The target is a thiamine biosynthesis protein from Leptospirillum ferrooxidans.

Target sequence: MSDDEHIYVNGDPYVFSRGKTVTVLLEELGFADRQVVVELNLLILQKEEWHQTGLNPGDRVEIIGFVGGGSLLFPTCL

Starting antibody Fv, with heavy (HC) and light (LC) chains each numbered sequentially: VH: EVQLQQSGPELVKPGASVKVSCKASGYTFTGNRLYWVKQNHGESLEWIAYIIPVVGIAFYNQKFQGKATVTLDKSSSTAFMHLNSLTSEDSAVYYCARLSRDDYFWGQGTLVTVSA VL: QAVVTQESALTTSPGETVTLTCRSSTGAVINNPIVNWVQEKPDHLFSGLIGVKNKRYPGVPARFSGSLTGDKAVLTITGAQTEDEAIYFCALDRNFRQVFGGGTKLTVL

Predicted complex (target, then binder):
Amino acid sequence: MSDDEHIYVNGDPYVFSRGKTVTVLLEELGFADRQVVVELNLLILQKEEWHQTGLNPGDRVEIIGFVGGGSLLFPTCL
Amino acid sequence: EVQLQQSGPELVKPGASVKVSCKASGYTFTGNRLYWVKQNHGESLEWIAYIIPVVGIAFYNQKFQGKATVTLDKSSSTAFMHLNSLTSEDSAVYYCARLSRDDYFWGQGTLVTVSA
Amino acid sequence: QAVVTQESALTTSPGETVTLTCRSSTGAVINNPIVNWVQEKPDHLFSGLIGVKNKRYPGVPARFSGSLTGDKAVLTITGAQTEDEAIYFCALDRNFRQVFGGGTKLTVL
């Protein structure tokens, strides 16, 4: 796969169109209705920033899910 | 002017506990993970844990599960690491560190000495 | 559990180019981790050198550069100086986990 067409999600290459947002990524991954922490290139994003934050090739996105009550679900296959 | 100010050295007996603090300033505390690192006998480094300050959730190196507990207080921008059931193998320098796009900034270290 | 291997010691001279390597037993380097290079000088003085996308942190001299080559991360010091005598650690960060290499002691004579 070409580096020009990838972001990295939890370290795995992911084909994603330039300029689409974090919100769109979360929808594609099935996290639209989940509580997650999103870190873009080592910066933890506020949820209010997701819809206006565009992603570009080479971006490193770390996504970690958790459930109410503070429990953390860590994606094991990532 | 990022700063990570750690608490002072500790001399403790085997079986005791210690709590190390790390006060952050000069950046948005909730914007980055905060790491805890052990330096063994002056050279090797081991990741202990990190904490995600915005949610207060910590992740642990399996080696330190049950040994270390990491917490924080957002209002004072301070992280804490509690080490329990200390043995001589826990004698080390312990650091907090902030990893960001702009630096990998380390606290000054906290010497913990466990002596029988 | 991943093991990250670095040269234990290297010796160079002022003005020489030296390369330090960082390799993971689980192939974590080839799985695109965030690679950080950290310098330790005497009295436990740690400074970040290279971070995400192999970018030098602000204030780090231009003689330091990071790269990925095959199965390893590489720190290159082009024109080493006596003040570069230090211990250099790589740290591989992926999936919210970090693994340190054993550190390379660089001597500049």

Every structure and binding effect described here is predicted by computation rather than measured.

## Mutant 1

Q: Does LC Phe96→Tyr + LC Arg97→Asn strengthen binding? LC Phe96 rests against target Glu62 and Ile64, while LC Arg97 has no lasting contact.

A: No, predicted binding stays roughly where it was, and the starting design remains the baseline. The tyrosine hydrogen-bonds to target Asn10 and the Ile63 backbone and meets Phe74, apparently trading one set of contacts for another.

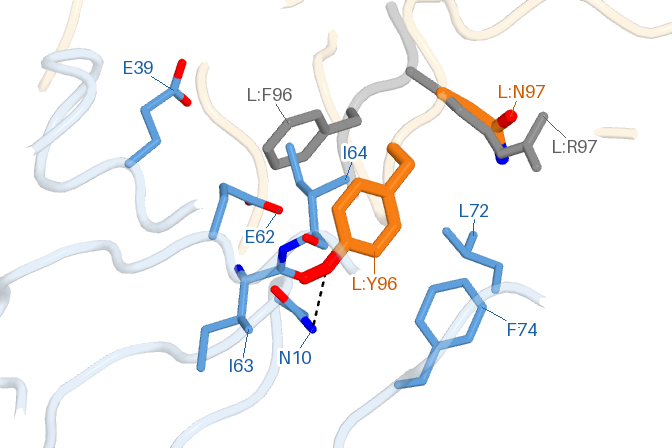
LC Phe96→Tyr + LC Arg97→Asn, with old side chains gray, new ones orange, and target residues, including Asn10, Glu62 and Ile64, blue. Only one of the repeated predictions is pictured each time, with dashes for its possible hydrogen bonds; the description keeps to bonds found in a majority of the models.

## Mutant 2

Q: Quick check on HC Arg33→Lys + HC Val55→Lys: gain, loss, or wash? The arginine forms a salt bridge with target Glu39, and the valine lies against target Val37 and Phe66.

A: A predicted loss. No reliable bound structure emerges, so the cause is uncertain. Lysine may reproduce the bridge poorly, or its charge may be unwelcome on the hydrophobic patch.

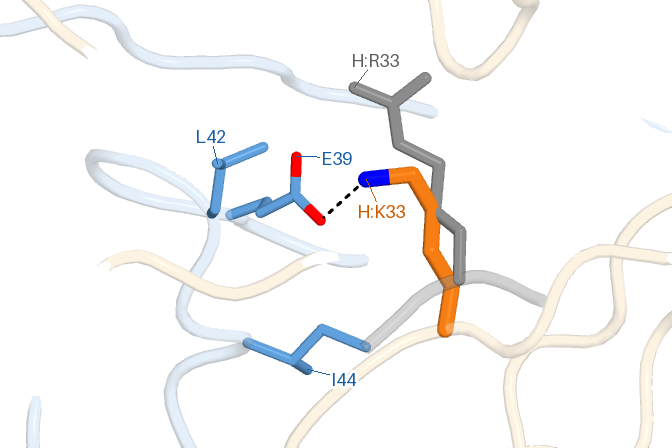
HC Arg33→Lys, with target Glu39, Leu42 and Ile44.

## Mutant 3

Q: Should HC Thr30→Met + HC Ile52→Val be avoided? The threonine grazes target Ile44 and Gln46, and the isoleucine skims target Val37, Ile44 and Ile64.

A: Yes, predicted binding drops. The binder's placement is too uncertain to read contacts from, and neither mutation can be blamed alone.

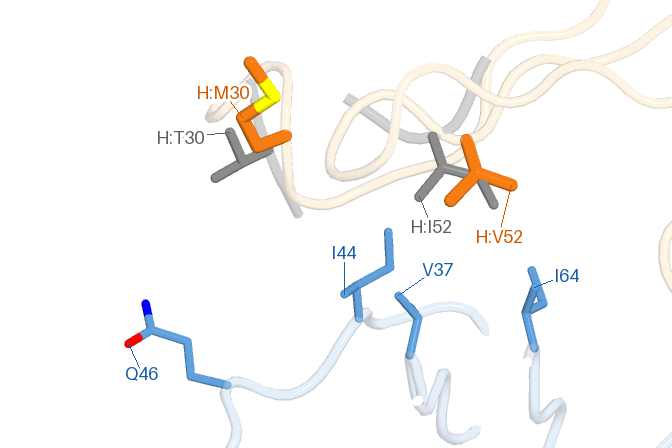
HC Thr30→Met + HC Ile52→Val, with target Val37, Ile44, Gln46 and Ile64.

## Mutant 4

Q: Is the interaction likely to be reinforced by HC Ser100→Ala? The serine only brushes target Leu42.

A: No, it is predicted to be left as is. Alanine stays just as peripheral. Next door, HC Arg101 picks up target Leu43 and hydrogen bonds to the Leu40 and Asn41 backbones, with no evident benefit.

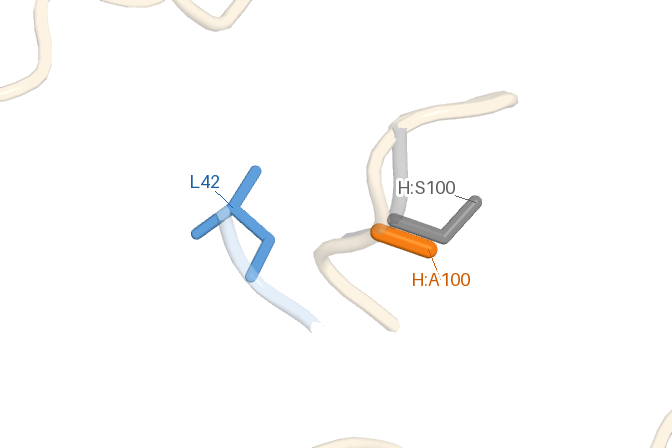
HC Ser100→Ala, with target Leu42.

## Mutant 5

Q: Does HC Gly31→Asn push affinity up or down? The glycine shares a backbone-to-backbone hydrogen bond with target Ile44.

A: Up, in the prediction, and this becomes the baseline. Asparagine keeps that bond and lays a side chain against target Leu43. HC Arg101 gains the same contacts as in the neutral Mutant 4, so the asparagine's own packing is the likelier explanation.

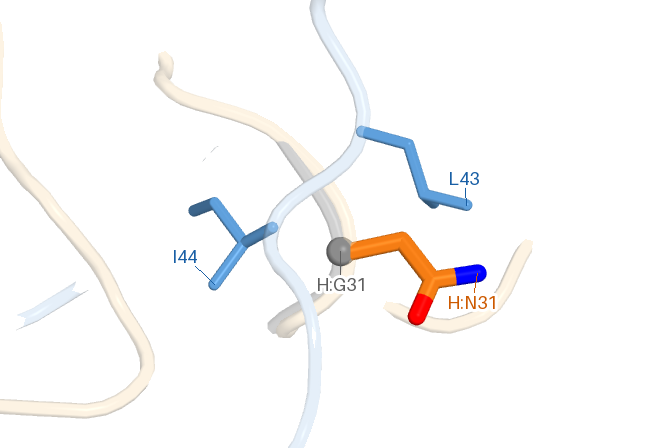
HC Gly31→Asn, with target Leu43 and Ile44.

## Mutant 6

Q: Would HC Ala58→Ile + LC Asn95→Ser compromise the binder's hold? The alanine has no regular partner, and the asparagine lightly touches target Asn10, Glu62 and Pro75.

A: Unlikely; the modelled hold stays about the same. HC Ile58 still finds no partner. LC Ser95 meets target Pro75 and makes a backbone hydrogen bond to Glu62, and HC Val54 settles onto target Ile44, but these additions bring no clear gain.

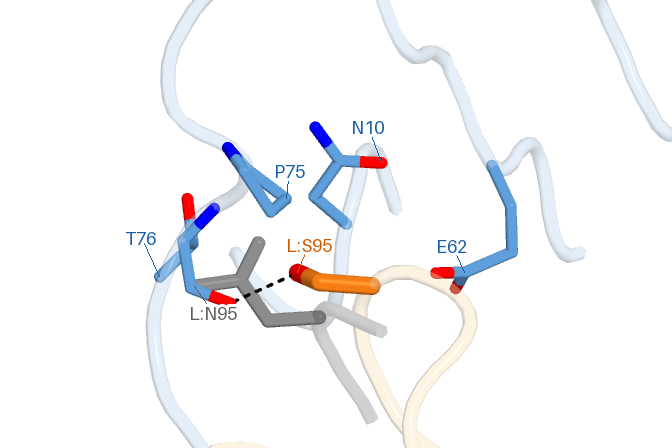
LC Asn95→Ser, with target Asn10, Glu62 and Pro75.

## Mutant 7

Q: Does HC Val55→Thr + LC Asn32→Tyr strengthen the hold? The valine covers target Val37 and Phe66. The asparagine sits against target Tyr8 and Gly11, with hydrogen bonds to Gly11 and Arg60.

A: No, predicted binding gets weaker. Threonine hardly reaches the valine's partners, tyrosine retains only the backbone bond to target Arg60, and HC Arg101 loses its recently gained contacts. A hydroxyl may suit the greasy patch poorly, though the bulky tyrosine could also be responsible.

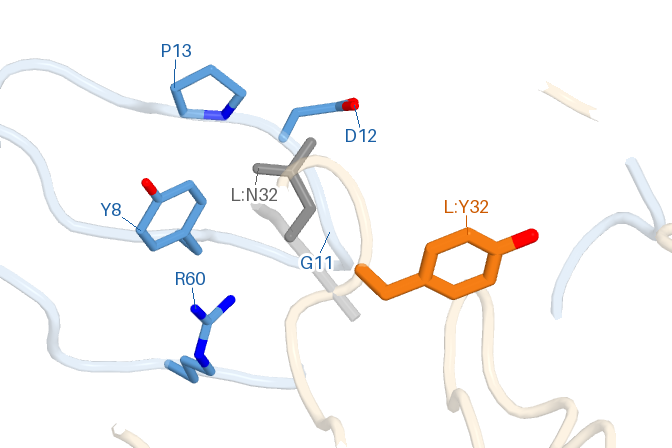
LC Asn32→Tyr, with target Tyr8, Gly11 and Arg60.

## Mutant 8

Q: HC Arg101→Lys: gain, loss, or wash? The arginine hydrogen-bonds to the backbones of target Leu40 and Asn41 and leans on Asn41 and Leu43.

A: A computed wash. Lysine only grazes target Asn41 and Leu42, and LC Asn32 slips off target Tyr8. The arginine's hydrogen bonds seem to be worth less than they look.

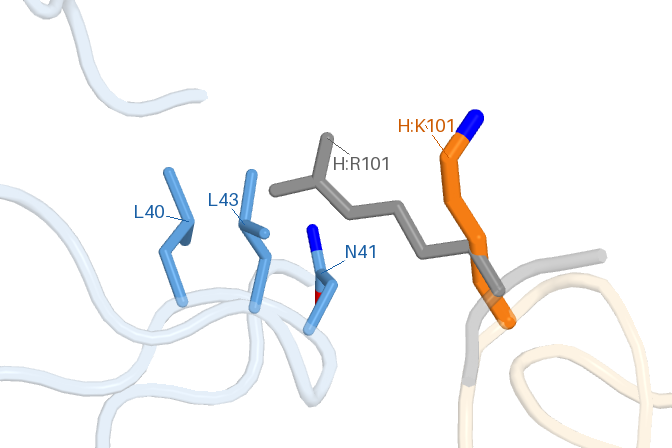
HC Arg101→Lys, with target Leu40, Asn41 and Leu43.

## Mutant 9

Q: Should HC Ile52→Leu + HC Val54→Leu be avoided? In the baseline, the isoleucine rests on target Ile64, while the valine just reaches target Val37 and Ile44.

A: No, the pair boosts predicted binding and joins the baseline. HC Leu52 now presses on target Val37, and HC Leu54 on target Ile44 and Gln46, although HC Arg101 leaves target Leu43. The leucines probably cover this largely hydrophobic surface better, but their contributions cannot be separated.

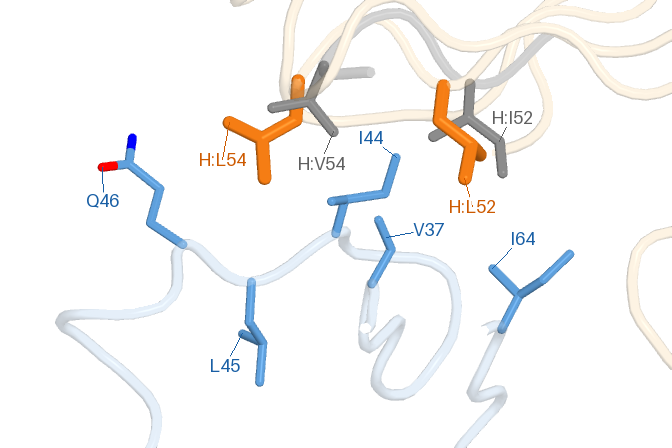
HC Ile52→Leu + HC Val54→Leu, with target Val37, Ile44, Gln46 and Ile64.

## Mutant 10

Q: Is HC Asn31→His + HC Leu52→Ile likely to reinforce the interaction? The asparagine contacts target Leu43 and the Ile44 backbone, and the leucine contacts target Val37.

A: No, predicted binding is little changed. Histidine preserves both of asparagine's contacts, suggesting it can do the same job. The isoleucine sits more loosely, and the LC loses contacts with target Glu39 and Glu62, at no clear cost.

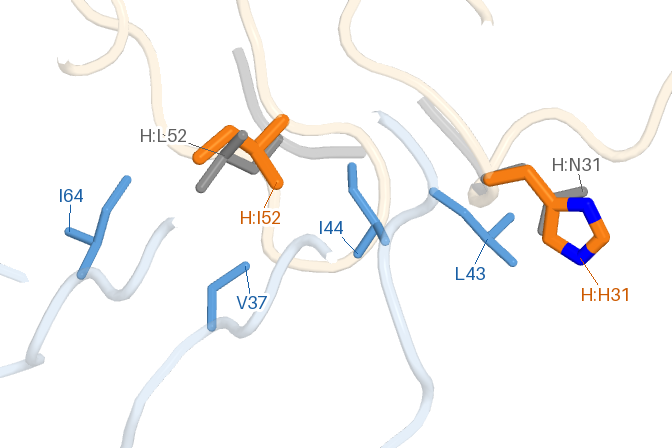
HC Asn31→His + HC Leu52→Ile, with target Val37, Leu43 and Ile44.

## Mutant 11

Q: Which way does LC Asn32→Thr + LC Ile34→Val push affinity? The asparagine touches target Tyr8 and bonds through its backbone to Arg60. The isoleucine lies against target Leu42 and Arg60.

A: Neither direction, the prediction suggests. Threonine keeps the backbone bond, valine keeps target Leu42, and LC Pro33 gains target Gly11. The lost packing may be minor, or offset by that new contact.

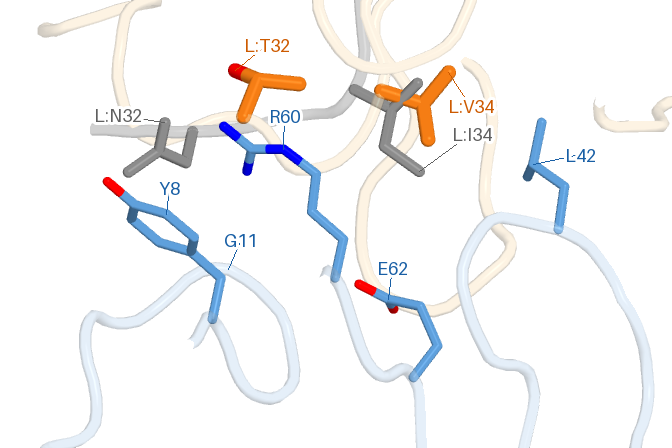
LC Asn32→Thr + LC Ile34→Val, with target Tyr8, Leu42 and Arg60.

## Mutant 12

Q: Would HC Asn32→Ser + LC Pro33→His compromise the hold? The asparagine hydrogen-bonds to the backbone of target Leu42, and the proline brushes target Arg60.

A: Unlikely; the hold is expected to tighten, and both mutations enter the baseline. Neither new residue does more than graze the target. However, HC Arg101 gains a backbone-to-backbone bond with target Leu42 and returns to Leu43, perhaps because the smaller serine leaves room. The pair wins even though LC Asn32 loses its bond to target Arg60 and LC Asp93 approaches the like-charged target Glu62.

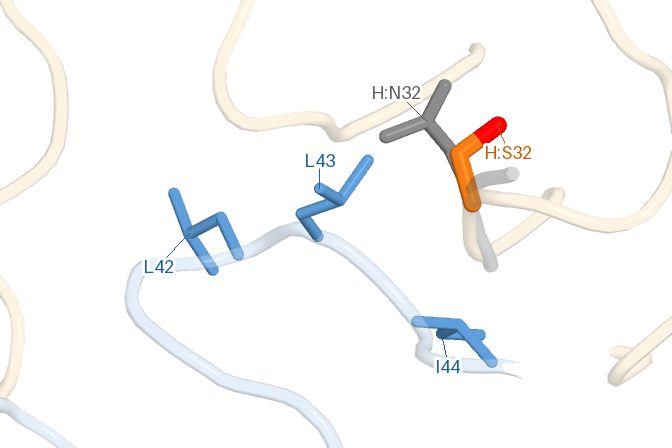
HC Asn32→Ser, with target Leu42, Leu43 and Ile44.

## Mutant 13

Q: Does HC Ser32→Pro strengthen binding? The serine makes only glancing contact with target Ile44.

A: No, predicted binding gets far weaker. Proline makes no stable contact, and neighbouring HC Asn31 loses its backbone bond to target Ile44. The rigid ring probably bends the loop out of the shape that bond needs.

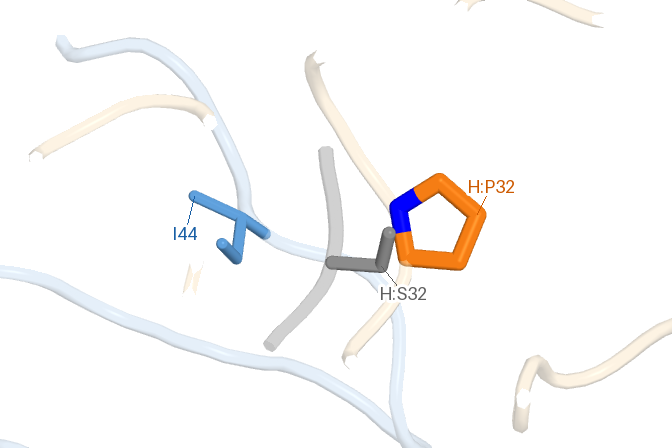
HC Ser32→Pro, with target Ile44.

## Mutant 14

Q: Quick check on HC Asn31→Ala + HC Leu52→Ile: gain, loss, or wash? The asparagine engages target Leu43 and the Ile44 backbone, and the leucine sits on target Val37.

A: A modelled loss. Isoleucine still reaches target Val37, while alanine keeps the backbone bond but gives up Leu43. Since the same isoleucine is tolerated alongside histidine in Mutant 10, the short alanine is the likelier cause, though the baselines differ.

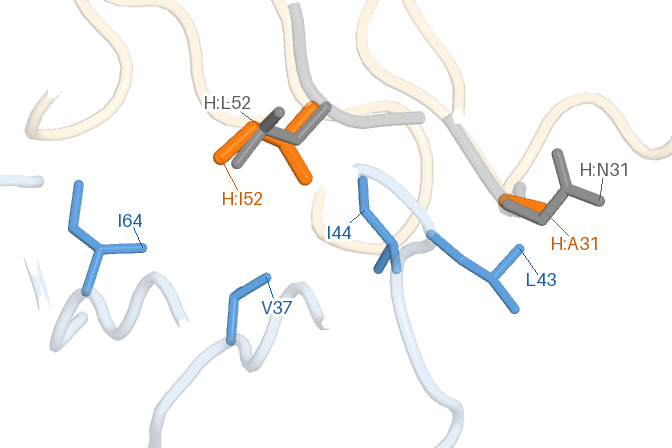
HC Asn31→Ala + HC Leu52→Ile, with target Val37, Leu43 and Ile44.

## Mutant 15

Q: Should HC Leu52→Gly + LC Arg97→His be avoided? The leucine leans on target Val37, and the arginine has no consistent contact.

A: Yes, computed binding drops. Neither replacement engages the target. Some contacts form elsewhere, but LC Arg94 and LC Phe96 lose hydrogen bonds to target Asn10 and Glu62, respectively. Stripping away the leucine plausibly leaves a gap over the hydrophobic surface.

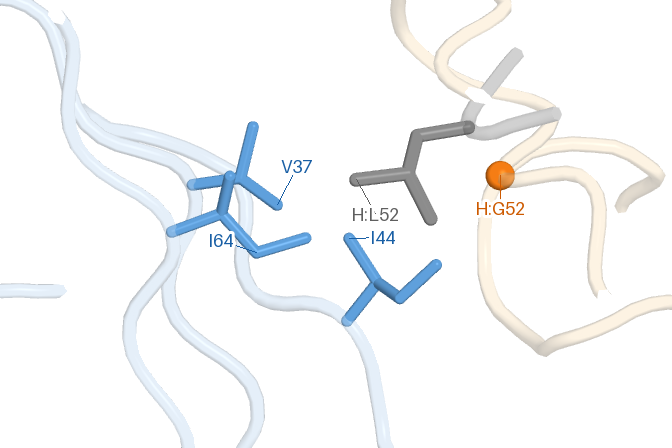
HC Leu52→Gly, with target Val37, Ile44 and Ile64.

## Mutant 16

Q: Is the interaction likely to be reinforced by HC Ser32→Arg + LC His33→Glu? The serine skims target Ile44, and the histidine skims target Arg60.

A: No, it is predicted to be severely undermined. Both new residues touch only lightly, and glutamate forms no salt bridge with target Arg60. HC Arg101 loses its backbone bond to target Leu42 and its contact with Leu43, while LC Val52 leaves target Asn41. Crowding by the new arginine would fit Mutant 12, but both mutants also change LC position 33.

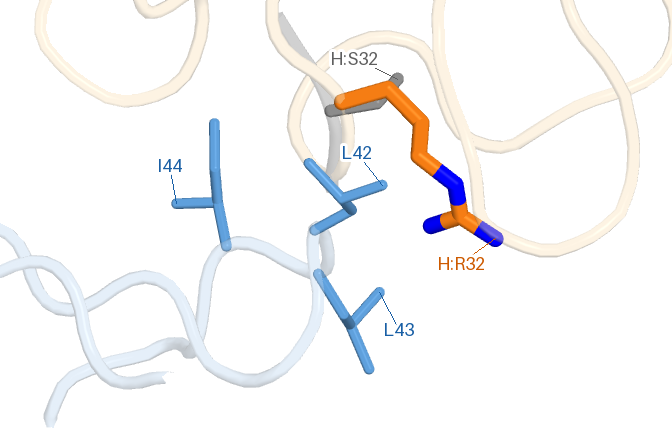
HC Ser32→Arg, with target Leu42, Leu43 and Ile44.

## What this target wants

The best design is Mutant 12, carrying HC Gly31→Asn + HC Asn32→Ser + HC Ile52→Leu + HC Val54→Leu + LC Pro33→His. It is predicted to bind far better than the start, with moderate confidence in the modelled interface.

Final sequence: VH: EVQLQQSGPELVKPGASVKVSCKASGYTFTNSRLYWVKQNHGESLEWIAYILPLVGIAFYNQKFQGKATVTLDKSSSTAFMHLNSLTSEDSAVYYCARLSRDDYFWGQGTLVTVSA VL: QAVVTQESALTTSPGETVTLTCRSSTGAVINNHIVNWVQEKPDHLFSGLIGVKNKRYPGVPARFSGSLTGDKAVLTITGAQTEDEAIYFCALDRNFRQVFGGGTKLTVL

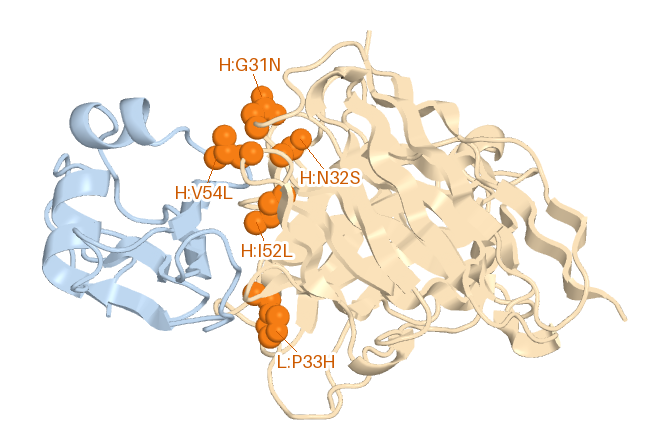
The final complex, with the target pale blue, the binder pale orange, and side chains that differ from the start as orange spheres.

The predictions favor hydrophobic cover for the target's hydrophobic face. HC Leu52 and HC Val55 meet target Val37, HC Leu54 meets target Ile44, and HC Ile57 meets target Phe66. HC Phe59 and LC Phe96 share target Ile64, while HC Leu99, LC Ile34 and LC Val52 gather around target Leu42.

They also favor backbone pairing along target Leu42 to Ile44, supplied by HC Asn31 and HC Arg101. That goes best with a side chain at HC 31 long enough to reach target Leu43 and, apparently, a small, flexible residue at HC 32. Salt bridges complete the interface, linking HC Arg33, LC Lys53 and LC Arg94 to target Glu39, Asp59 and Asp12, respectively, though none is tested alone.

The clearest thing to avoid is proline at HC 32. On the less direct evidence of paired mutations, the predictions also disfavor arginine there, alanine at HC 31, glycine or valine at HC 52, and polar or charged side chains at HC 55.